The target is an ABM domain-containing protein from an Actinomycetes bacterium.

Target sequence: MILIAGSFPVDGTKREAIIEATSAVRVATLAEDGCFEYRFSFACDDDNTVLIFEEWRDQEALTAHFSTPHLAAFQGQMVQFLVGAPSIDRYEASSKGTLR

Starting minibinder: KLSRRELFRRGMAFLKRLLERVMGPKSKKAERIFLMVDYSFEEQYLRGGLDLEKFRAFMKVFLKAAGLSEEDADYIADRFIEFVEEREEEQ

Here is the predicted structure of the unmutated complex.
């Protein structure tokens, strides 16, 4: 399983537009084969930081995601919101379970 | 023979010059476009198996959604992908 976690530095004054764009790409991405989670959040301590967390079955699913028109459209919208370089990391998880 | 990481760096350097030529050397929009392509192209390119025709189509949608004209979006995407193809063929 592949996890994606990271942050986008944004202009937080555009919060409503950011919520609209991220909600739209989330709905479309959750419908993709092999997407288990695709969630955006604002950081609790920084109005200008958008966090992303994703769960993908495998590299094939993630690679297919990068070819979708809904991702391309979303990335174009993010050009309006970005104020710096994204910081996004990829993890390979051997297993997933409840913490308890 | 250049590594895929060096080919990636050369591709991004070319894209930067291309964006500066089309949009001007101090365009903040061009800087933001560069950052987003750097993020998405790095993941796909460095893992190998990137379908350049699919990425060309992706870039056209992306650039139009970023607010470029269809003409400028097509020009930038086409020139960028041609550059990457030519460098790969030289290897």
């Amino acid at each position: 399983m592949i996890l994606i976690a990271g942050s986008f530095p944004v202009d937080g004054t555009k919060r409503e537009a950011i919520i609209e764009a991220t909600s739209a790409v989330r709905v479309a991405t959750l419908a993709e084969d092999g997407c288990f989670e695709y969630r955006f959040s604002f950081a609790c301590d920084d109005d200008n930081t958008v966090l992303i967390f994703e769960e993908w079955r495998d590299q094939e699913a993630l690679t297919a995601h990068f070819s979708t028109p809904h991702l391309a459209a979303f990335q174009g919208q993010m050009v309006q919101f970005l104020v710096g370089a994204p910081s996004i990391d990829r993890y390979e998880a051997s297993s997933k379970g409840t913490l308890r | 023979k250049l590594s895929r990481r060096e080919l990636f760096r050369r591709g991004m350097a070319f894209l930067k010059r291309l964006l500066e030529r089309v949009m001007g050397p101090k365009s903040k929009k061009a800087e933001r476009i560069f950052l987003m392509v750097d993020y998405s192209f790095e993941e796909q390119y460095l893992r190998g198996g990137l379908d350049l025709e699919k990425f060309r189509a992706f870039m056209k949608v992306f650039l139009k959604a970023a607010g470029l004209s269809e003409e400028d979006a097509d020009y930038i995407a086409d020139r960028f992908i041609e550059f990457v193809e030519e460098r790969e063929e030289e290897q």

Every structure and binding effect described here is a computational prediction, not a measurement.

## S40T and E43V

Is predicted binding stronger or weaker with S40T and E43V in the binder's second helix? Neither; it is about equal. Threonine keeps serine's hydrogen bond to target Q75, while valine only grazes target F66, where glutamate rested. The starting design remains the template, our best design so far.

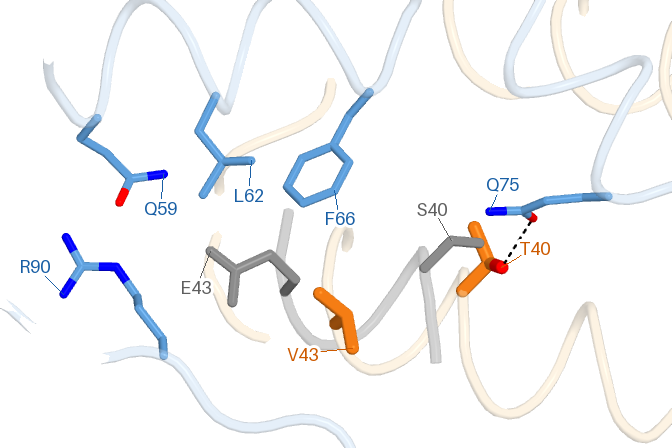
S40T and E43V near target F66, Q75 and R90, with old side chains gray, new ones orange and target residues blue. Only one of the repeated predictions is pictured each time, with dashes for its possible hydrogen bonds; the text counts only contacts that most of the models share.

## L35N and F62Q

What is the predicted verdict on L35N with F62Q: tighter, looser or the same? Much looser. In the template, L35 lies against target A85, and F62, on the third helix, covers target A72, Q75, G76 and V79. The mutant cannot be placed reliably, perhaps because two hydrophobic contacts have turned polar.

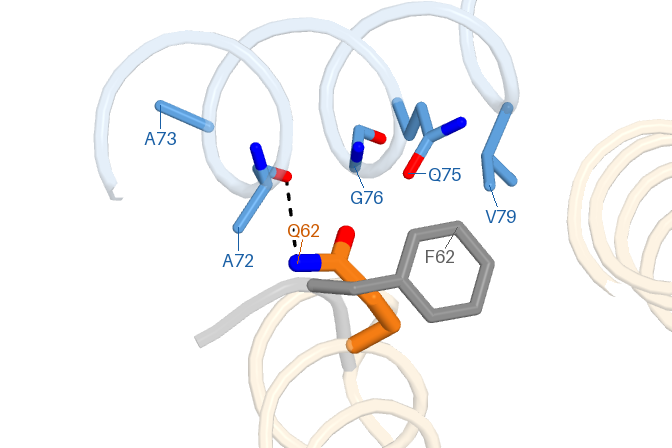
F62Q beside target A72, Q75, G76 and V79.

## Q44L and F58Y

Is there a predicted binding penalty from Q44L and F58Y? Yes, there is. Leucine keeps glutamine's contact with target F66 and adds T63. Tyrosine still meets target F66, S67, L71 and A72, but now hydrogen-bonds to Q75. Its hydroxyl may be awkward in this enclosed spot, though the contacts show no clear loss.

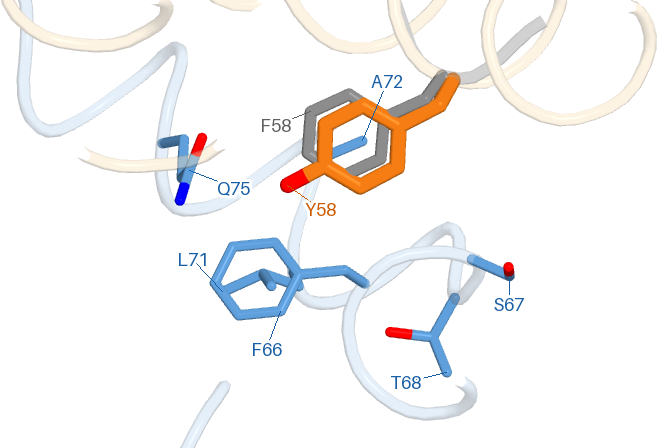
F58Y among target F66, S67, L71, A72 and Q75.

## Y39S and K54V

Is the Y39S, K54V mutant a poorer predicted binder than the template? Yes, far poorer. Binder Y39 rested on target I88, and K54, in the third helix, on target S67. With both shortened, no dependable complex emerges. Serine probably leaves I88 uncovered, but either swap could be responsible.

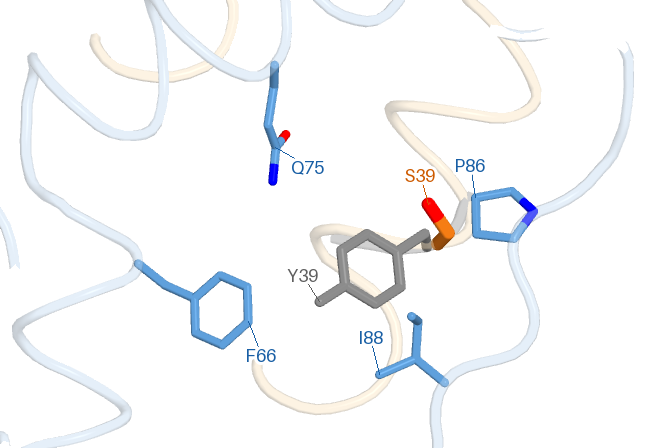
Y39S near target P86 and I88, with the mutant laid onto the template's pose.

## Y39L and Q44L

Which word fits the modelled binding of Y39L with Q44L, stronger or weaker? Stronger. L39 touches target P86 as well as I88, and L44 spans target T63 and F66. Binder L35 also gains target L82. Branched hydrocarbon seems to suit these largely nonpolar patches, and both swaps enter the template.

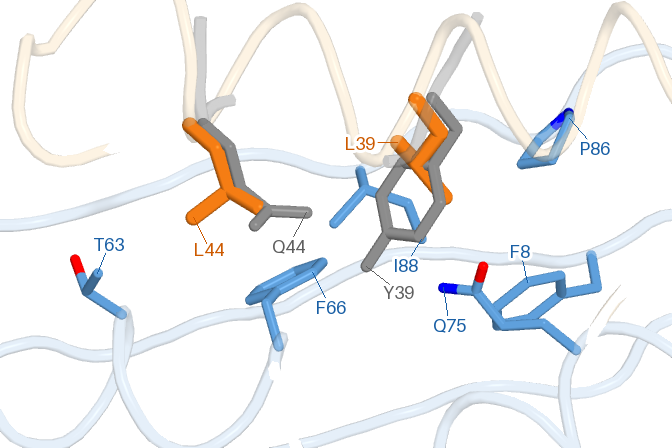
Y39L and Q44L with target T63, F66, P86 and I88.

## L39M and A66E

Do L39M and A66E make predicted binding tighter, looser or no different? Far looser, and the binder's position becomes uncertain. L39 sat on target P86 and I88, while binder A66, in the third helix, sat against target G76 and V79. Methionine stays hydrophobic, so a large, charged glutamate in alanine's place is the likelier culprit, although neither swap is tested alone.

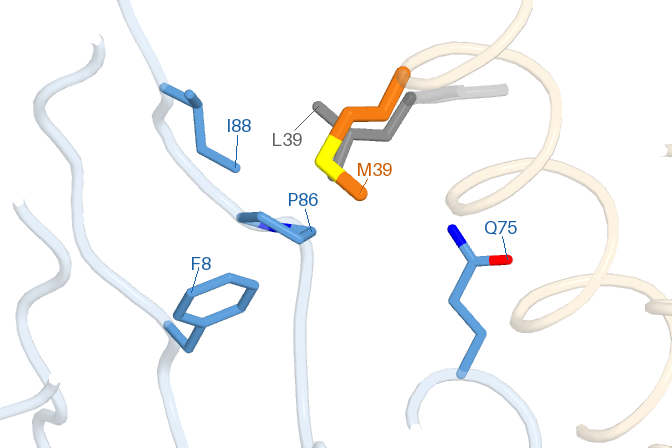
L39M near target F8, P86 and I88.

## M23L and R47F

Do M23L and R47F cost any predicted binding? They do. Position 23, in the first helix, has no lasting target contact either way. R47, on the second helix, lay against target R90 despite their shared positive charge, whereas phenylalanine just brushes target T63. The template's salt bridge from binder E43 to target R90 also disappears, which may outweigh the relief of repulsion.

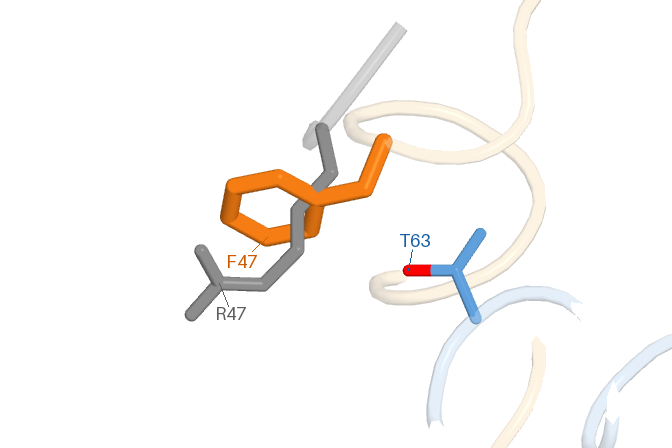
R47F near target T63, with the old binder laid onto the new pose.

## R47M and F62Y

Is the R47M, F62Y mutant expected to bind less well than the template? Yes, much less well. Methionine has only glancing contact with target Q59 and R90, and binder L35 loses target L82. Tyrosine keeps all of F62's partners. Burying its hydroxyl could be costly, but the contacts do not explain so large a drop.

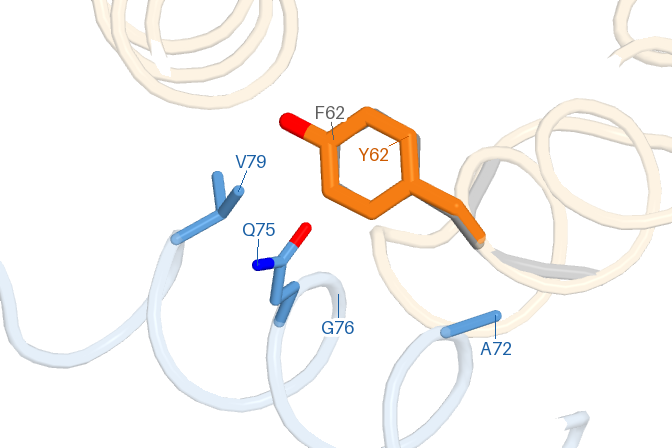
F62Y against target A72, Q75, G76 and V79.

## R32K and R47F

Stronger or weaker: what is predicted for R32K with R47F? Weaker. At position 32 in the second helix, lysine keeps arginine's hydrogen bond to the backbone of target L82 but gives up V79. F47 leaves target R90 for Q59, and binder E43 again loses its salt bridge. New contacts from binder M36 and L39 to target F8 apparently do not compensate.

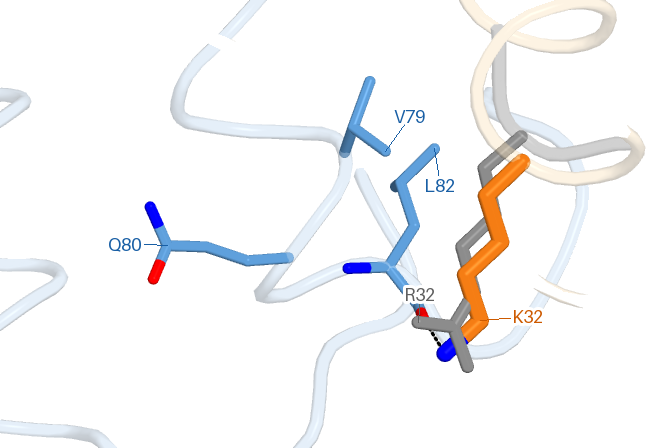
R32K beside target V79, Q80 and L82.

## I33F and V61M

How should we call I33F with V61M: tighter, looser or unchanged in the model? Much looser. F33 stays on target V79, and M61, in the third helix, adds target P69 to A72. Yet binder L35 loses target L82, and binder A65 loses target G76. The larger side chains may disturb how the two helices sit.

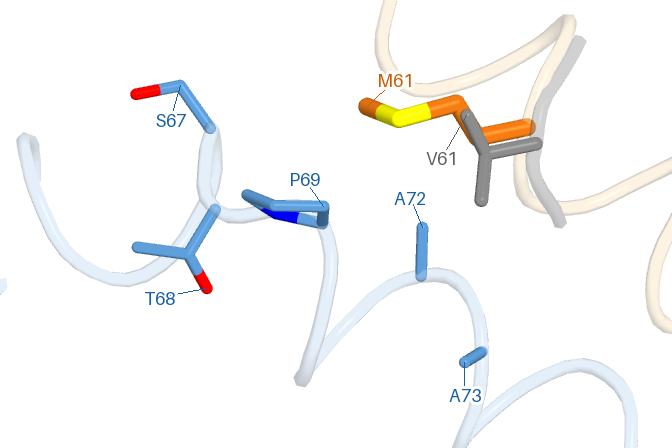
V61M near target P69, A72 and A73.

## L44E and R47F

Any penalty in computed binding from L44E and R47F? Yes, a heavy one. Leucine covered target T63 and F66, but glutamate scarcely reaches F66. F47 now touches target Q59, F66 and R90 and makes backbone hydrogen bonds, yet binder E43 loses its links to target Q59 and R90. This is worse than the earlier R47F mutants, suggesting that position 44 prefers hydrocarbon to negative charge.

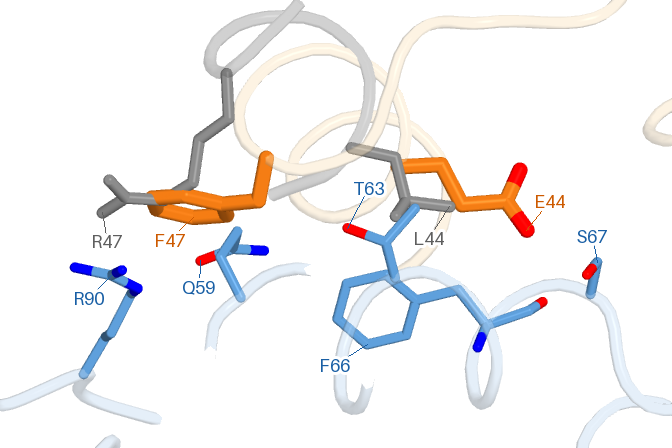
L44E and R47F near target Q59, T63, F66 and R90.

## R47F and L68V

Does R47F with L68V give a poorer predicted binder than the template? Yes, it does. Loop position 68 makes no consistent target contact before or after. F47 leaves target R90 and merely skims Q59 and T63. The salt bridge from binder E43 is gone, as in every R47F mutant, making it a plausible common cause.

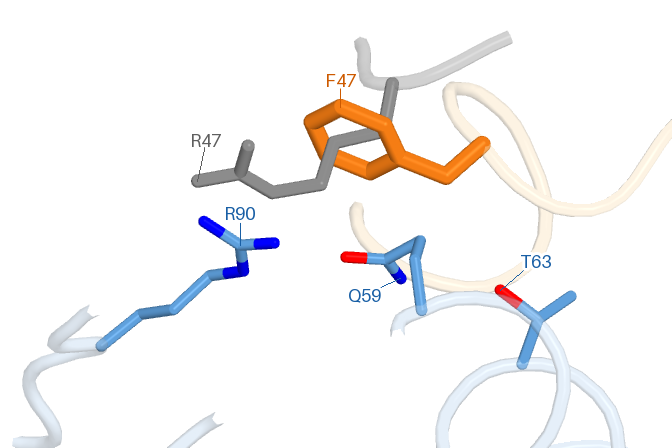
R47F near target Q59, T63 and R90.

## L35W and R47Y

Would you call the predicted binding of L35W with R47Y stronger or weaker? Stronger. Leucine touched target L82 and A85, whereas tryptophan spreads along the target loop from V83 to P86, where G84 and A85 leave room for a broad ring. Tyrosine stays against target R90 without arginine's repulsion, and binder E43 keeps its salt bridge and gains target L62. Either swap may supply the benefit, and both join the template.

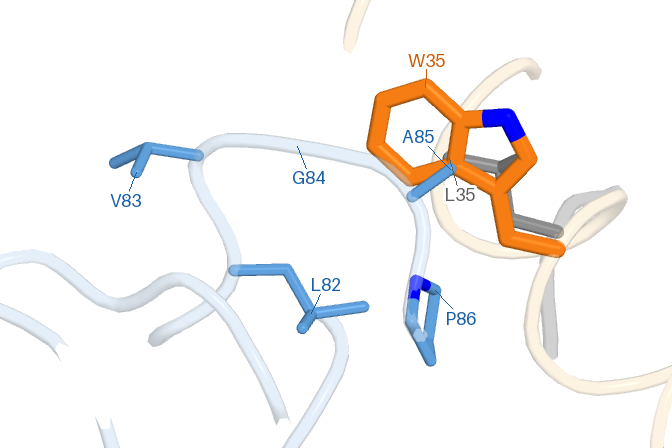
L35W along target L82, V83, G84, A85 and P86.

## K29R and E43K

Is the modelled grip tighter, looser or the same with K29R and E43K? Looser. Position 29, in the second helix, hardly meets target V79 with either side chain. E43 hydrogen-bonded to target Q59, leaned on L62 and F66, and paired with R90. Lysine touches only target F66 and I88, so the lost polar partners probably matter.

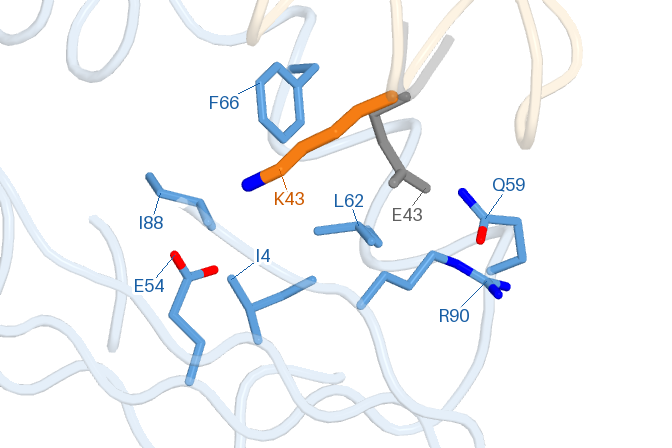
E43K among target Q59, L62, F66, I88 and R90.

## L39V and E43R

Is a binding penalty predicted for L39V and E43R? Yes. Valine keeps leucine's partners, target P86 and I88, although binder W35 slips off P86. Arginine, like lysine, rests on target F66 and I88 and forfeits Q59, L62 and R90. Positive charge seems unwelcome here, though the shorter valine may contribute.

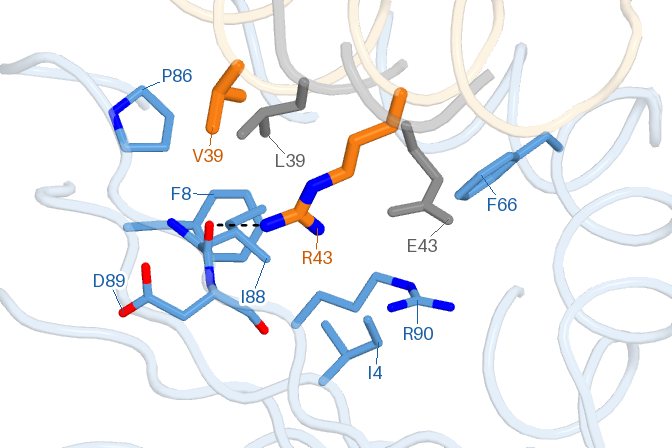
L39V and E43R with target F66, P86, I88 and R90.

## I33L and W35D

Is the I33L, W35D mutant a poorer binder than the template in the prediction? Yes, by a wide margin. Leucine preserves isoleucine's contact with target V79. Aspartate keeps only target A85 from the stretch tryptophan covered, and binder R32 loses its hydrogen bond to target L82. Trading a broad ring for a small charged group is the likely cause.

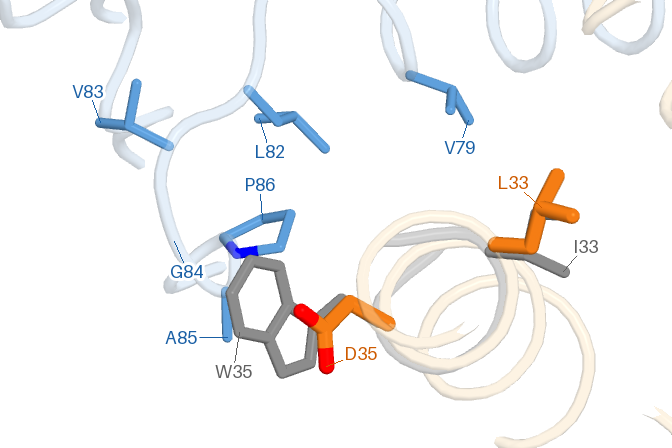
I33L and W35D beside target V79 and the loop from L82 to P86.

## What this target wants

The best design carries L35W, Y39L, Q44L and R47Y. It is predicted to bind far better than the start, with a confidently modelled interface.

Final sequence: KLSRRELFRRGMAFLKRLLERVMGPKSKKAERIFWMVDLSFEELYLYGGLDLEKFRAFMKVFLKAAGLSEEDADYIADRFIEFVEEREEEQ

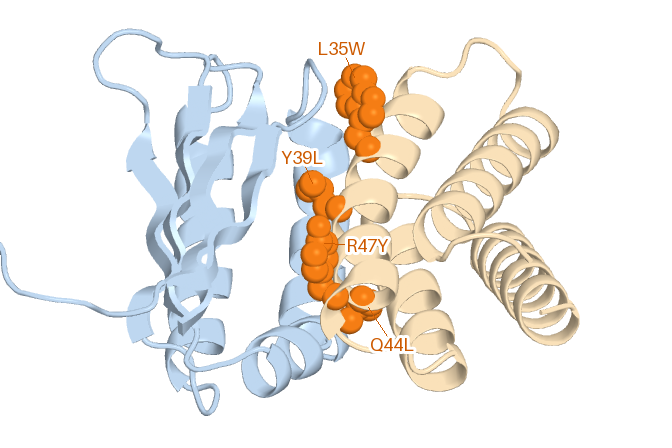
The final complex, with the target pale blue, the binder pale orange and side chains that differ from the start as orange spheres.

The predictions favor a mostly hydrophobic face across two binder helices, though paired swaps leave individual preferences tentative. On the second helix, they favor a broad aromatic at 35 over target V83 to P86, leucine at 39 against target P86 and I88, and leucine at 44 against target T63 and F66. Binder I33 covers target V79, while M36 reaches target F8, Q75, M78 and L82.

A few polar links complete that helix. Binder R32 bonds to the backbone of target L82, and S40 to target Q75. Near target R90, the favored pairing is glutamate at 43 and tyrosine at 47, although a mutant with valine at 43 held level in the starting design.

On the third helix, the predictions favor keeping F58 and F62 against the target surface from F66 to V79, with compact V61, A65 and A66 alongside. They argue against small polar residues at 35 and 39, polar groups at 58 and 62, added bulk at 33 and 61 together, glutamate at 44 or 66, positive charge at 43, and phenylalanine or methionine at 47.